Researcher: How does a small helical binder cover a hydrophobic patch hemmed in by positive charges? That is the problem posed by a TrfB-related DNA-binding protein from an unclassified Ideonella.

The target sequence is: MKMTEAQFDCIAELIRSKDPARQGARLVLLHDVPNAEAARSVGVTPQSVHRATKRFVEVHERLRRLYK

The starting minibinder, 79 residues long, is: SKENQQAVDELVDKVAKRKGLSPAITAKRKERAMLYVQKYQLLLAGGRGPEFQAVEQAIKEVAAQLVALGYDNEGDSDD

A model of the two together, with the target as the first chain:
């Protein structure tokens, strides 16, 4: 399921994700930019973007499973 | 729920240990995190009505309380 901009921003505040890695994760998760391209665009390593996207997805899925 | 509170505790306590935050700041950060969980769940429900607006106002109030306690909002949960 694709995360919306509002959901992304909410998770960012919850996990205290900040730029530049946050912007890399935004490009990957919301705009379907490949990980390596996103990393180059925001000036971080691909590993940093991958770690950020993994955190966002894990929190998103955890909160979706627990929502009632 | 208990699962939501456990997730919040894990996230906040990890940051508190890494940053050395006081117990008072840590407790208030947990309060803010639970509000963001509530906000997320309201977004899943598709509503931005009065309950959503009340949660956003509560977040602003807790953020002000954190500043009054000396918390720096620059954050330390960078990826």
């Amino acid at each position: 399921m694709k995360m919306t901009e509002a959901q992304f921003d909410c998770i960012a505040e919850l996990i205290r994700s900040k730029d530049p890695a946050r912007q890399g994760a935004r490009l990957v998760l919301l705009h379907d930019v490949p990980n390596a391209e996103a990393a180059r665009s925001v000036g971080v390593t691909p590993q940093s973007v991958h770690r950020a996207t993994k955190r966002f997805v894990e929190v998103h899925e955890r909160l979706r499973r627990l929502y009632k | 729920s208990k699962e939501n509170q456990q997730a919040v505790d894990e996230l906040v306590d990890k940051v508190a240990k890494r940053k050395g935050l006081s117990p008072a700041i840590t407790a208030k950060r947990k309060e803010r995190a639970m509000l963001y969980v509530q906000k997320y769940q309201l977004l899943l429900a598709g509503g931005r009505g009065p309950e959503f607006q009340a949660v956003e106002q509560a977040i602003k109030e807790v953020a002000a309380q954190l500043v009054a306690l000396g918390y720096d909002n620059e954050g330390d949960s960078d990826d």

Modeller: All the structures and binding effects here are computed, and none is measured. The binder's second helix lays Y36, V37, Y40, L43 and L44 across the target's helices. Its first helix reaches target L14, R62 and L66, and its acidic tail runs past the loop carrying target R16 and K18.

Researcher: What does L11E/L43V do to the starting design?

Modeller: It is predicted to bind far worse. Originally L11, in the first helix, rests on target L14, and L43 on target A6 and Q7. The mutant has no reliable pose. A charge beside leucine and a shortened hydrophobic side chain could each be responsible.

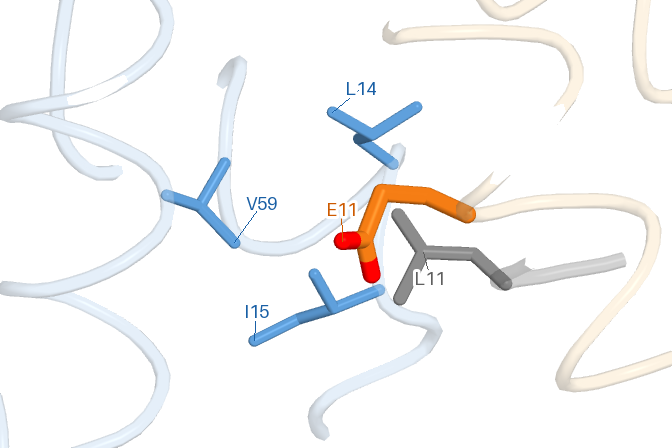
L11E beside target L14, I15 and V59, with the old side chain gray, the new one orange and target residues blue. Here and below, any dashes link polar atoms that lie close in one sampled model; only those that persist from model to model count as bonds in the text.

Researcher: And K39R/L44V, both in the second helix?

Modeller: The prediction is about level, so the start remains the current lead. K39 lies against target C10, whereas arginine only grazes target E13. Valine gives up L44's contacts with target R64 and Y67. The binder also shifts, gaining some contacts and losing others, which may balance out.

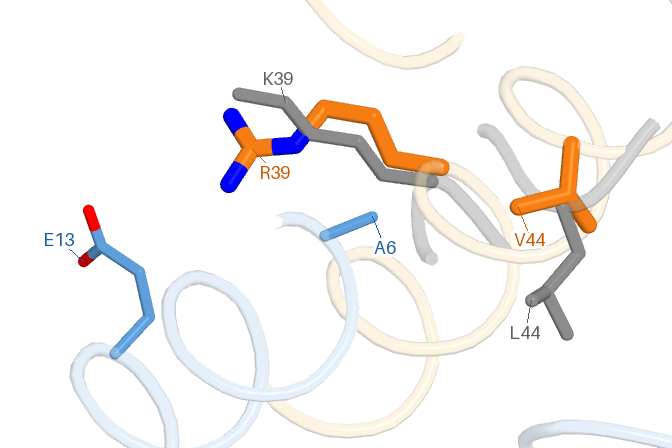
L44V and K39R with target A6 and E13, the old binder superimposed on the new pose.

Researcher: What about E3R/K39A?

Modeller: That mutant underperforms in silico. It replaces the side chains touching target L66 and C10, respectively, and cannot be placed with confidence. Lost packing or an extra positive charge near a basic surface might explain it.

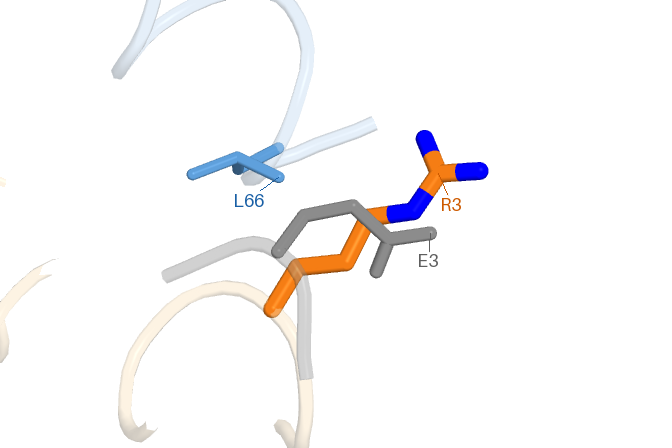
E3R beside target L66.

Researcher: How does L44V fare alone?

Modeller: It comes out behind in the prediction. Leucine reaches target R64 and Y67, while the shorter valine merely brushes target Q7 and Y67. Reach seems to matter here, and K39R may have offset its loss earlier.

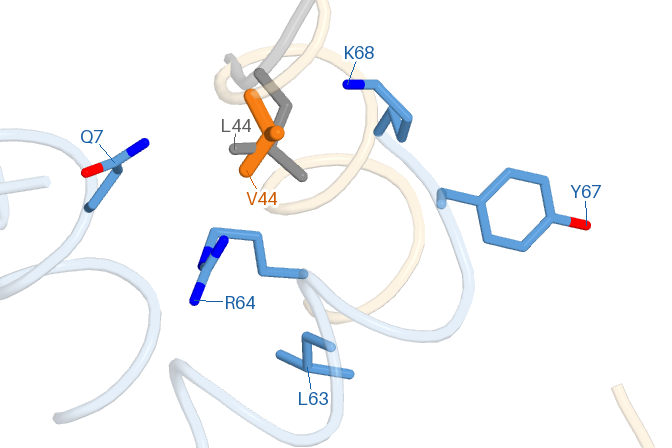
L44V among target Q7, L63, R64, Y67 and K68.

Researcher: What happens with L11I/N73D?

Modeller: The pair is predicted to boost binding and becomes the current lead. Isoleucine keeps the contact with target L14. In the tail, D73 retains the backbone hydrogen bond to target R16, adds one to target K18, and forms salt bridges with both. Charge pairing plausibly helps, although neither mutation is isolated.

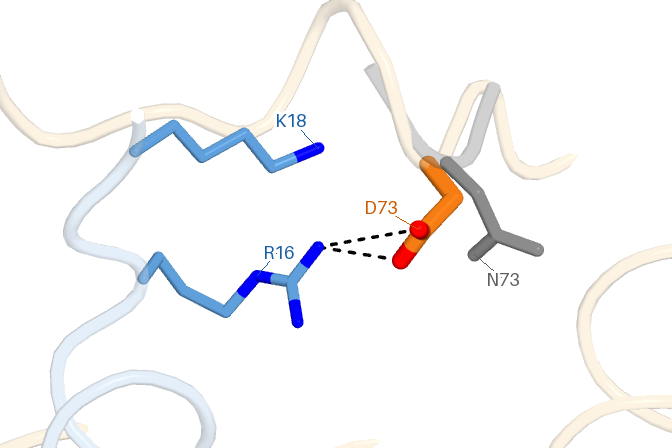
N73D beside target R16 and K18.

Researcher: Staying in the tail, what about E74K/D79E?

Modeller: Predicted binding is essentially unchanged, and neither mutation is kept. Lysine loses E74's salt bridge with target K18. E79 exchanges D79's hydrogen bonds to target S17 and K18 for a salt bridge with target R55, perhaps an even trade.

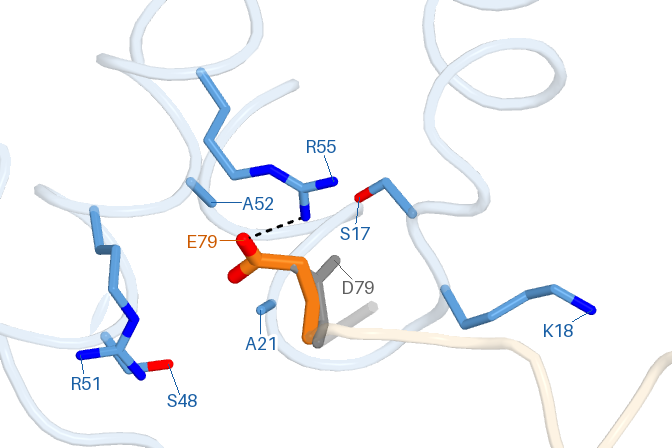
D79E with target S17, K18, A21, S48, R51, A52 and R55.

Researcher: And I11V/A45W?

Modeller: By the model, this mutant is far less likely to bind. Valine loses isoleucine's hold on target L14 and only skims target R62. In the second helix, tryptophan covers target Y67 and K68, where alanine scarcely reaches Y67, but binder L44 loses its contact with that tyrosine. Either a gap at position 11 or crowding at 45 could be the cost.

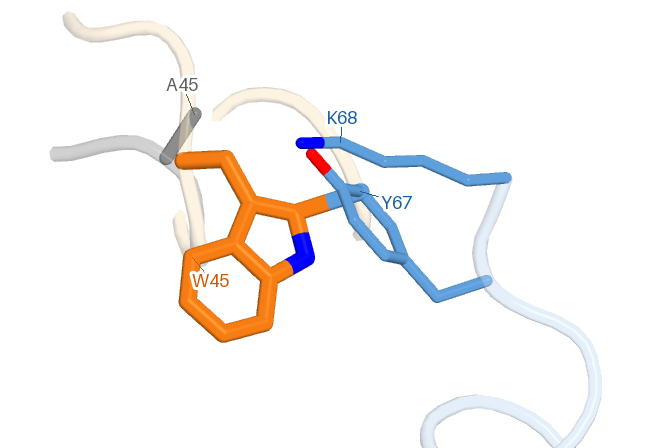
A45W beside target Y67 and K68.

Researcher: How about Y40R/L44I?

Modeller: It falls far behind in the prediction, with no dependable pose. Y40 sits among target Q7, C10, I11 and L63 and hydrogen-bonds to target H60. Arginine would put a charge in that largely nonpolar pocket. Isoleucine, branching nearer the backbone, may also fit target R64 and Y67 less well than leucine.

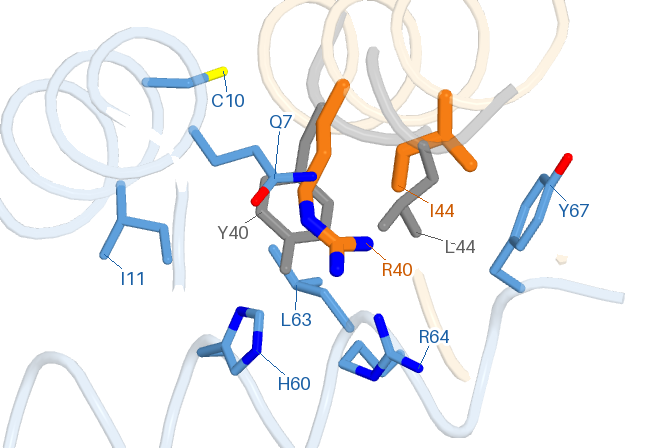
Y40R and L44I, superimposed on the earlier design's pose, with target Q7, C10, I11, H60, L63, R64 and Y67.

Researcher: What does R18K do in the binder's first helix?

Modeller: It makes no appreciable difference in silico, so the current lead stands. Both side chains are positive, and neither makes lasting contact with the target.

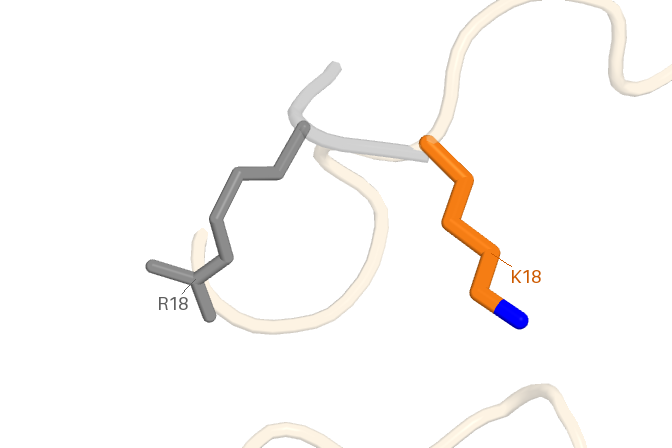
R18K, with no target residue near enough to draw.

Researcher: And A7F, in the same helix?

Modeller: This mutant is predicted to bind better and takes over as the current lead. Alanine touches only target R62, while phenylalanine spans target R62, L63 and L66. The ring probably covers hydrophobic surface that a methyl group cannot reach. The gain comes even though binder D73 and E74 lose their salt bridges with target K18.

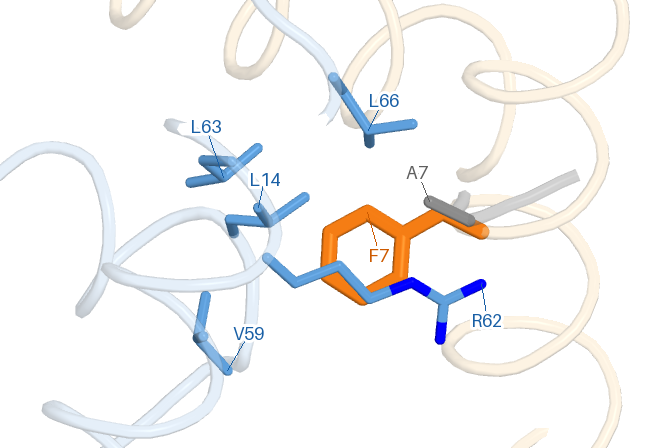
A7F among target L14, V59, R62, L63 and L66.

Researcher: What comes of L43E/A45I?

Modeller: The pair is predicted to diminish binding sharply. L43 meets target A6 and Q7, but glutamate keeps only A6. Isoleucine loses even alanine's faint contact with target Y67. This mutant alone cannot separate the two effects.

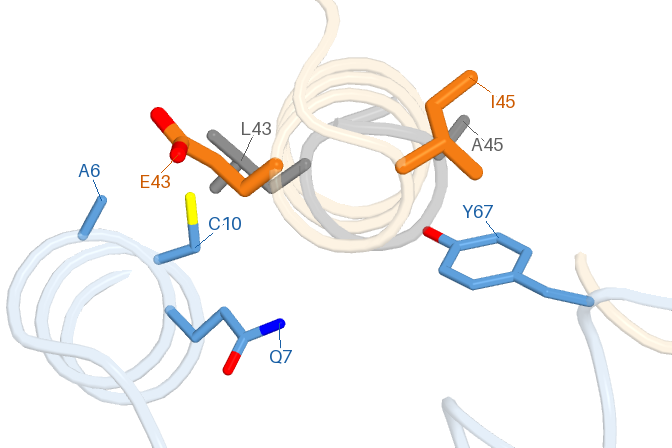
L43E and A45I with target A6, Q7, C10 and Y67.

Researcher: Then what about L43E by itself?

Modeller: It too is predicted to bind far worse, so this mutation suffices for a large loss. Again the contact with target Q7 goes and that with target A6 stays. A carboxylate probably pays to shed water there without gaining a charged partner.

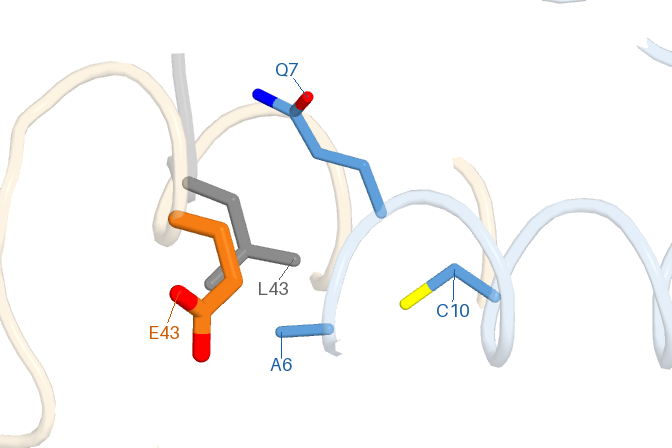
L43E beside target A6, Q7 and C10.

Researcher: How does I11R/S77E compare?

Modeller: It underperforms the current lead in silico. Arginine leaves isoleucine's partner, target L14, for target I15 and brings its charge near target R55, which suggests repulsion. In the tail, serine and glutamate alike only graze target R16 and K18.

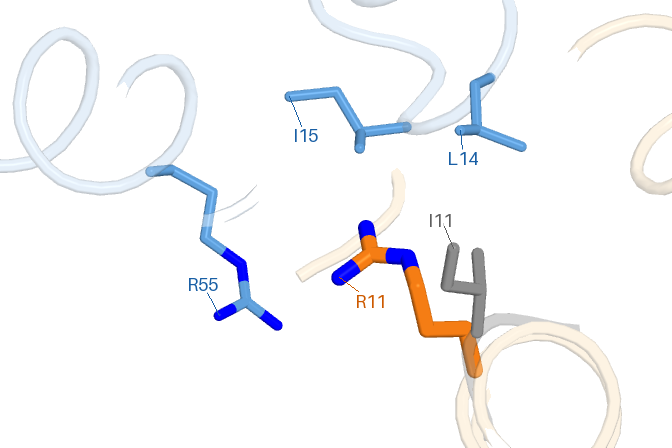
I11R with target L14, I15 and R55.

Researcher: And Y36L/D73N?

Modeller: That one comes out ahead in the prediction and is now the current lead. Leucine lies against target C10, E13 and L14, just as tyrosine does. The restored N73 loses the salt bridge to target R16 but keeps the backbone hydrogen bond, so that charge appears dispensable. Meanwhile binder R32 trades its proximity to target R16 for a salt bridge with target E13. That may help, but neither mutation can be credited alone.

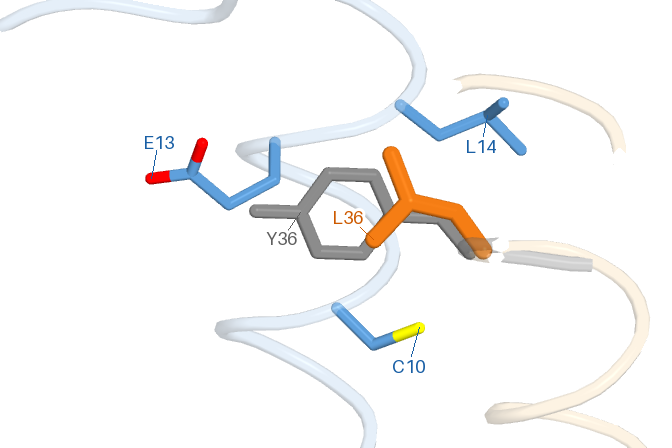
Y36L beside target C10, E13 and L14.

Researcher: What about E10Q/A45Y?

Modeller: The model makes it less likely to bind. In the first helix, glutamine reduces E10's salt bridge with target R62 to a hydrogen bond. Tyrosine, like alanine, touches target Y67, but binder L44 loses that contact, as in the tryptophan mutant. Either change could account for the result.

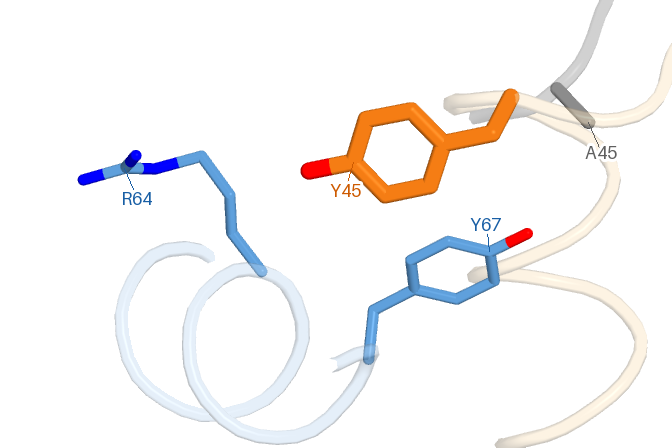
A45Y beside target R64 and Y67.

Researcher: What does L36Y/G47K do?

Modeller: It outperforms the current lead in silico and replaces it. The returning tyrosine meets the same target C10, E13 and L14, and loop position 47 has no stable target contact as either glycine or lysine. Nearby packing adjusts, with binder V37 regaining target L14 and binder L43 reaching target C10, but the mutated residues' own contacts do not explain the gain.

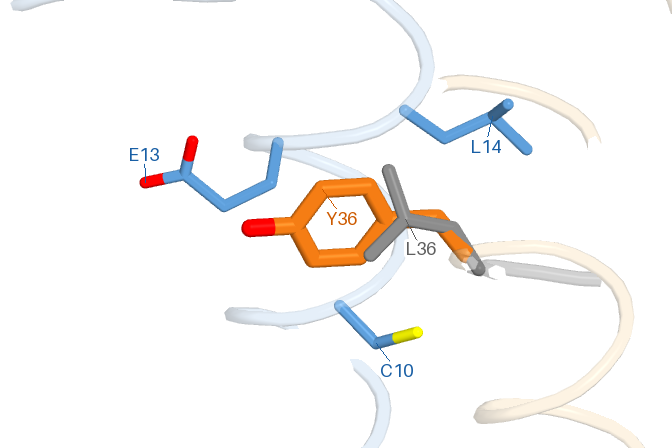
L36Y beside target C10, E13 and L14.

Researcher: And I11M/E74K?

Modeller: This mutant is predicted to bind worse. Methionine keeps target L14 and adds target I15, but binder F7 loses target L66. Lysine drops E74's light contact with target R16 and K18, and binder G75 loses its backbone hydrogen bond to target R16. The longer methionine may disturb packing, or the positive charge may unsettle the tail.

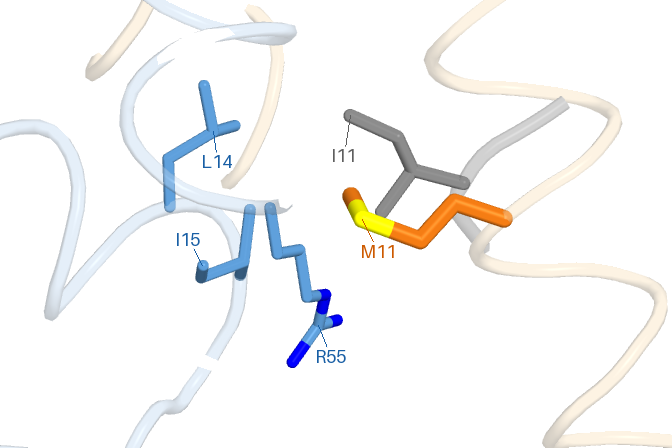
I11M with target L14, I15 and R55.

Researcher: Which design is best overall?

Modeller: The one produced by L36Y/G47K, which is predicted to bind far better than the start. Since positions 36 and 73 have reverted, its net mutations are A7F/L11I/G47K, and its interface is modelled with confidence.

Its sequence is: SKENQQFVDEIVDKVAKRKGLSPAITAKRKERAMLYVQKYQLLLAGKRGPEFQAVEQAIKEVAAQLVALGYDNEGDSDD

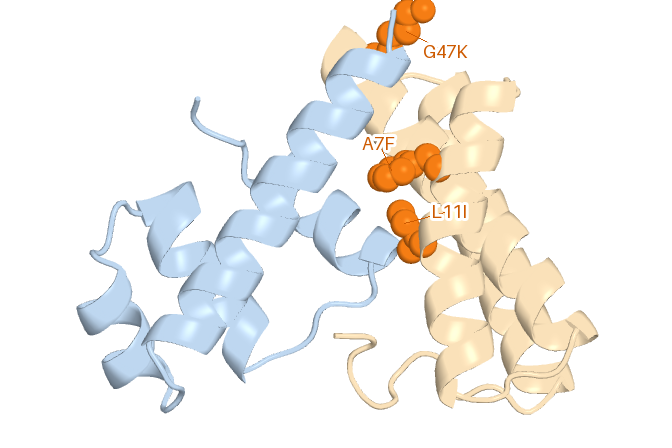
The final complex, with the target pale blue, the binder pale orange and side chains that differ from the start as orange spheres.

Researcher: So what does this target want from a binder?

Modeller: The predictions favor a fitted hydrophobic face with polar edges. On the second helix, that means Y40 in the pocket by target H60, a nonpolar L43 and leucine's reach at 44, while position 36 accepts tyrosine or leucine. On the first, they favor an aromatic ring at 7 over target L63 and L66, and isoleucine or leucine at 11 against target L14. At the edges, the best design pairs E10 with target R62 and R32 with target E13, and its tail holds target R16 largely through backbone hydrogen bonds.

The clearest things to avoid are glutamate at 43 and valine alone at 44. Charges at 11 or 40, bulky side chains at 45 and loss of the acid at 10 also look unfavorable in the predictions, though that evidence comes only from paired mutations.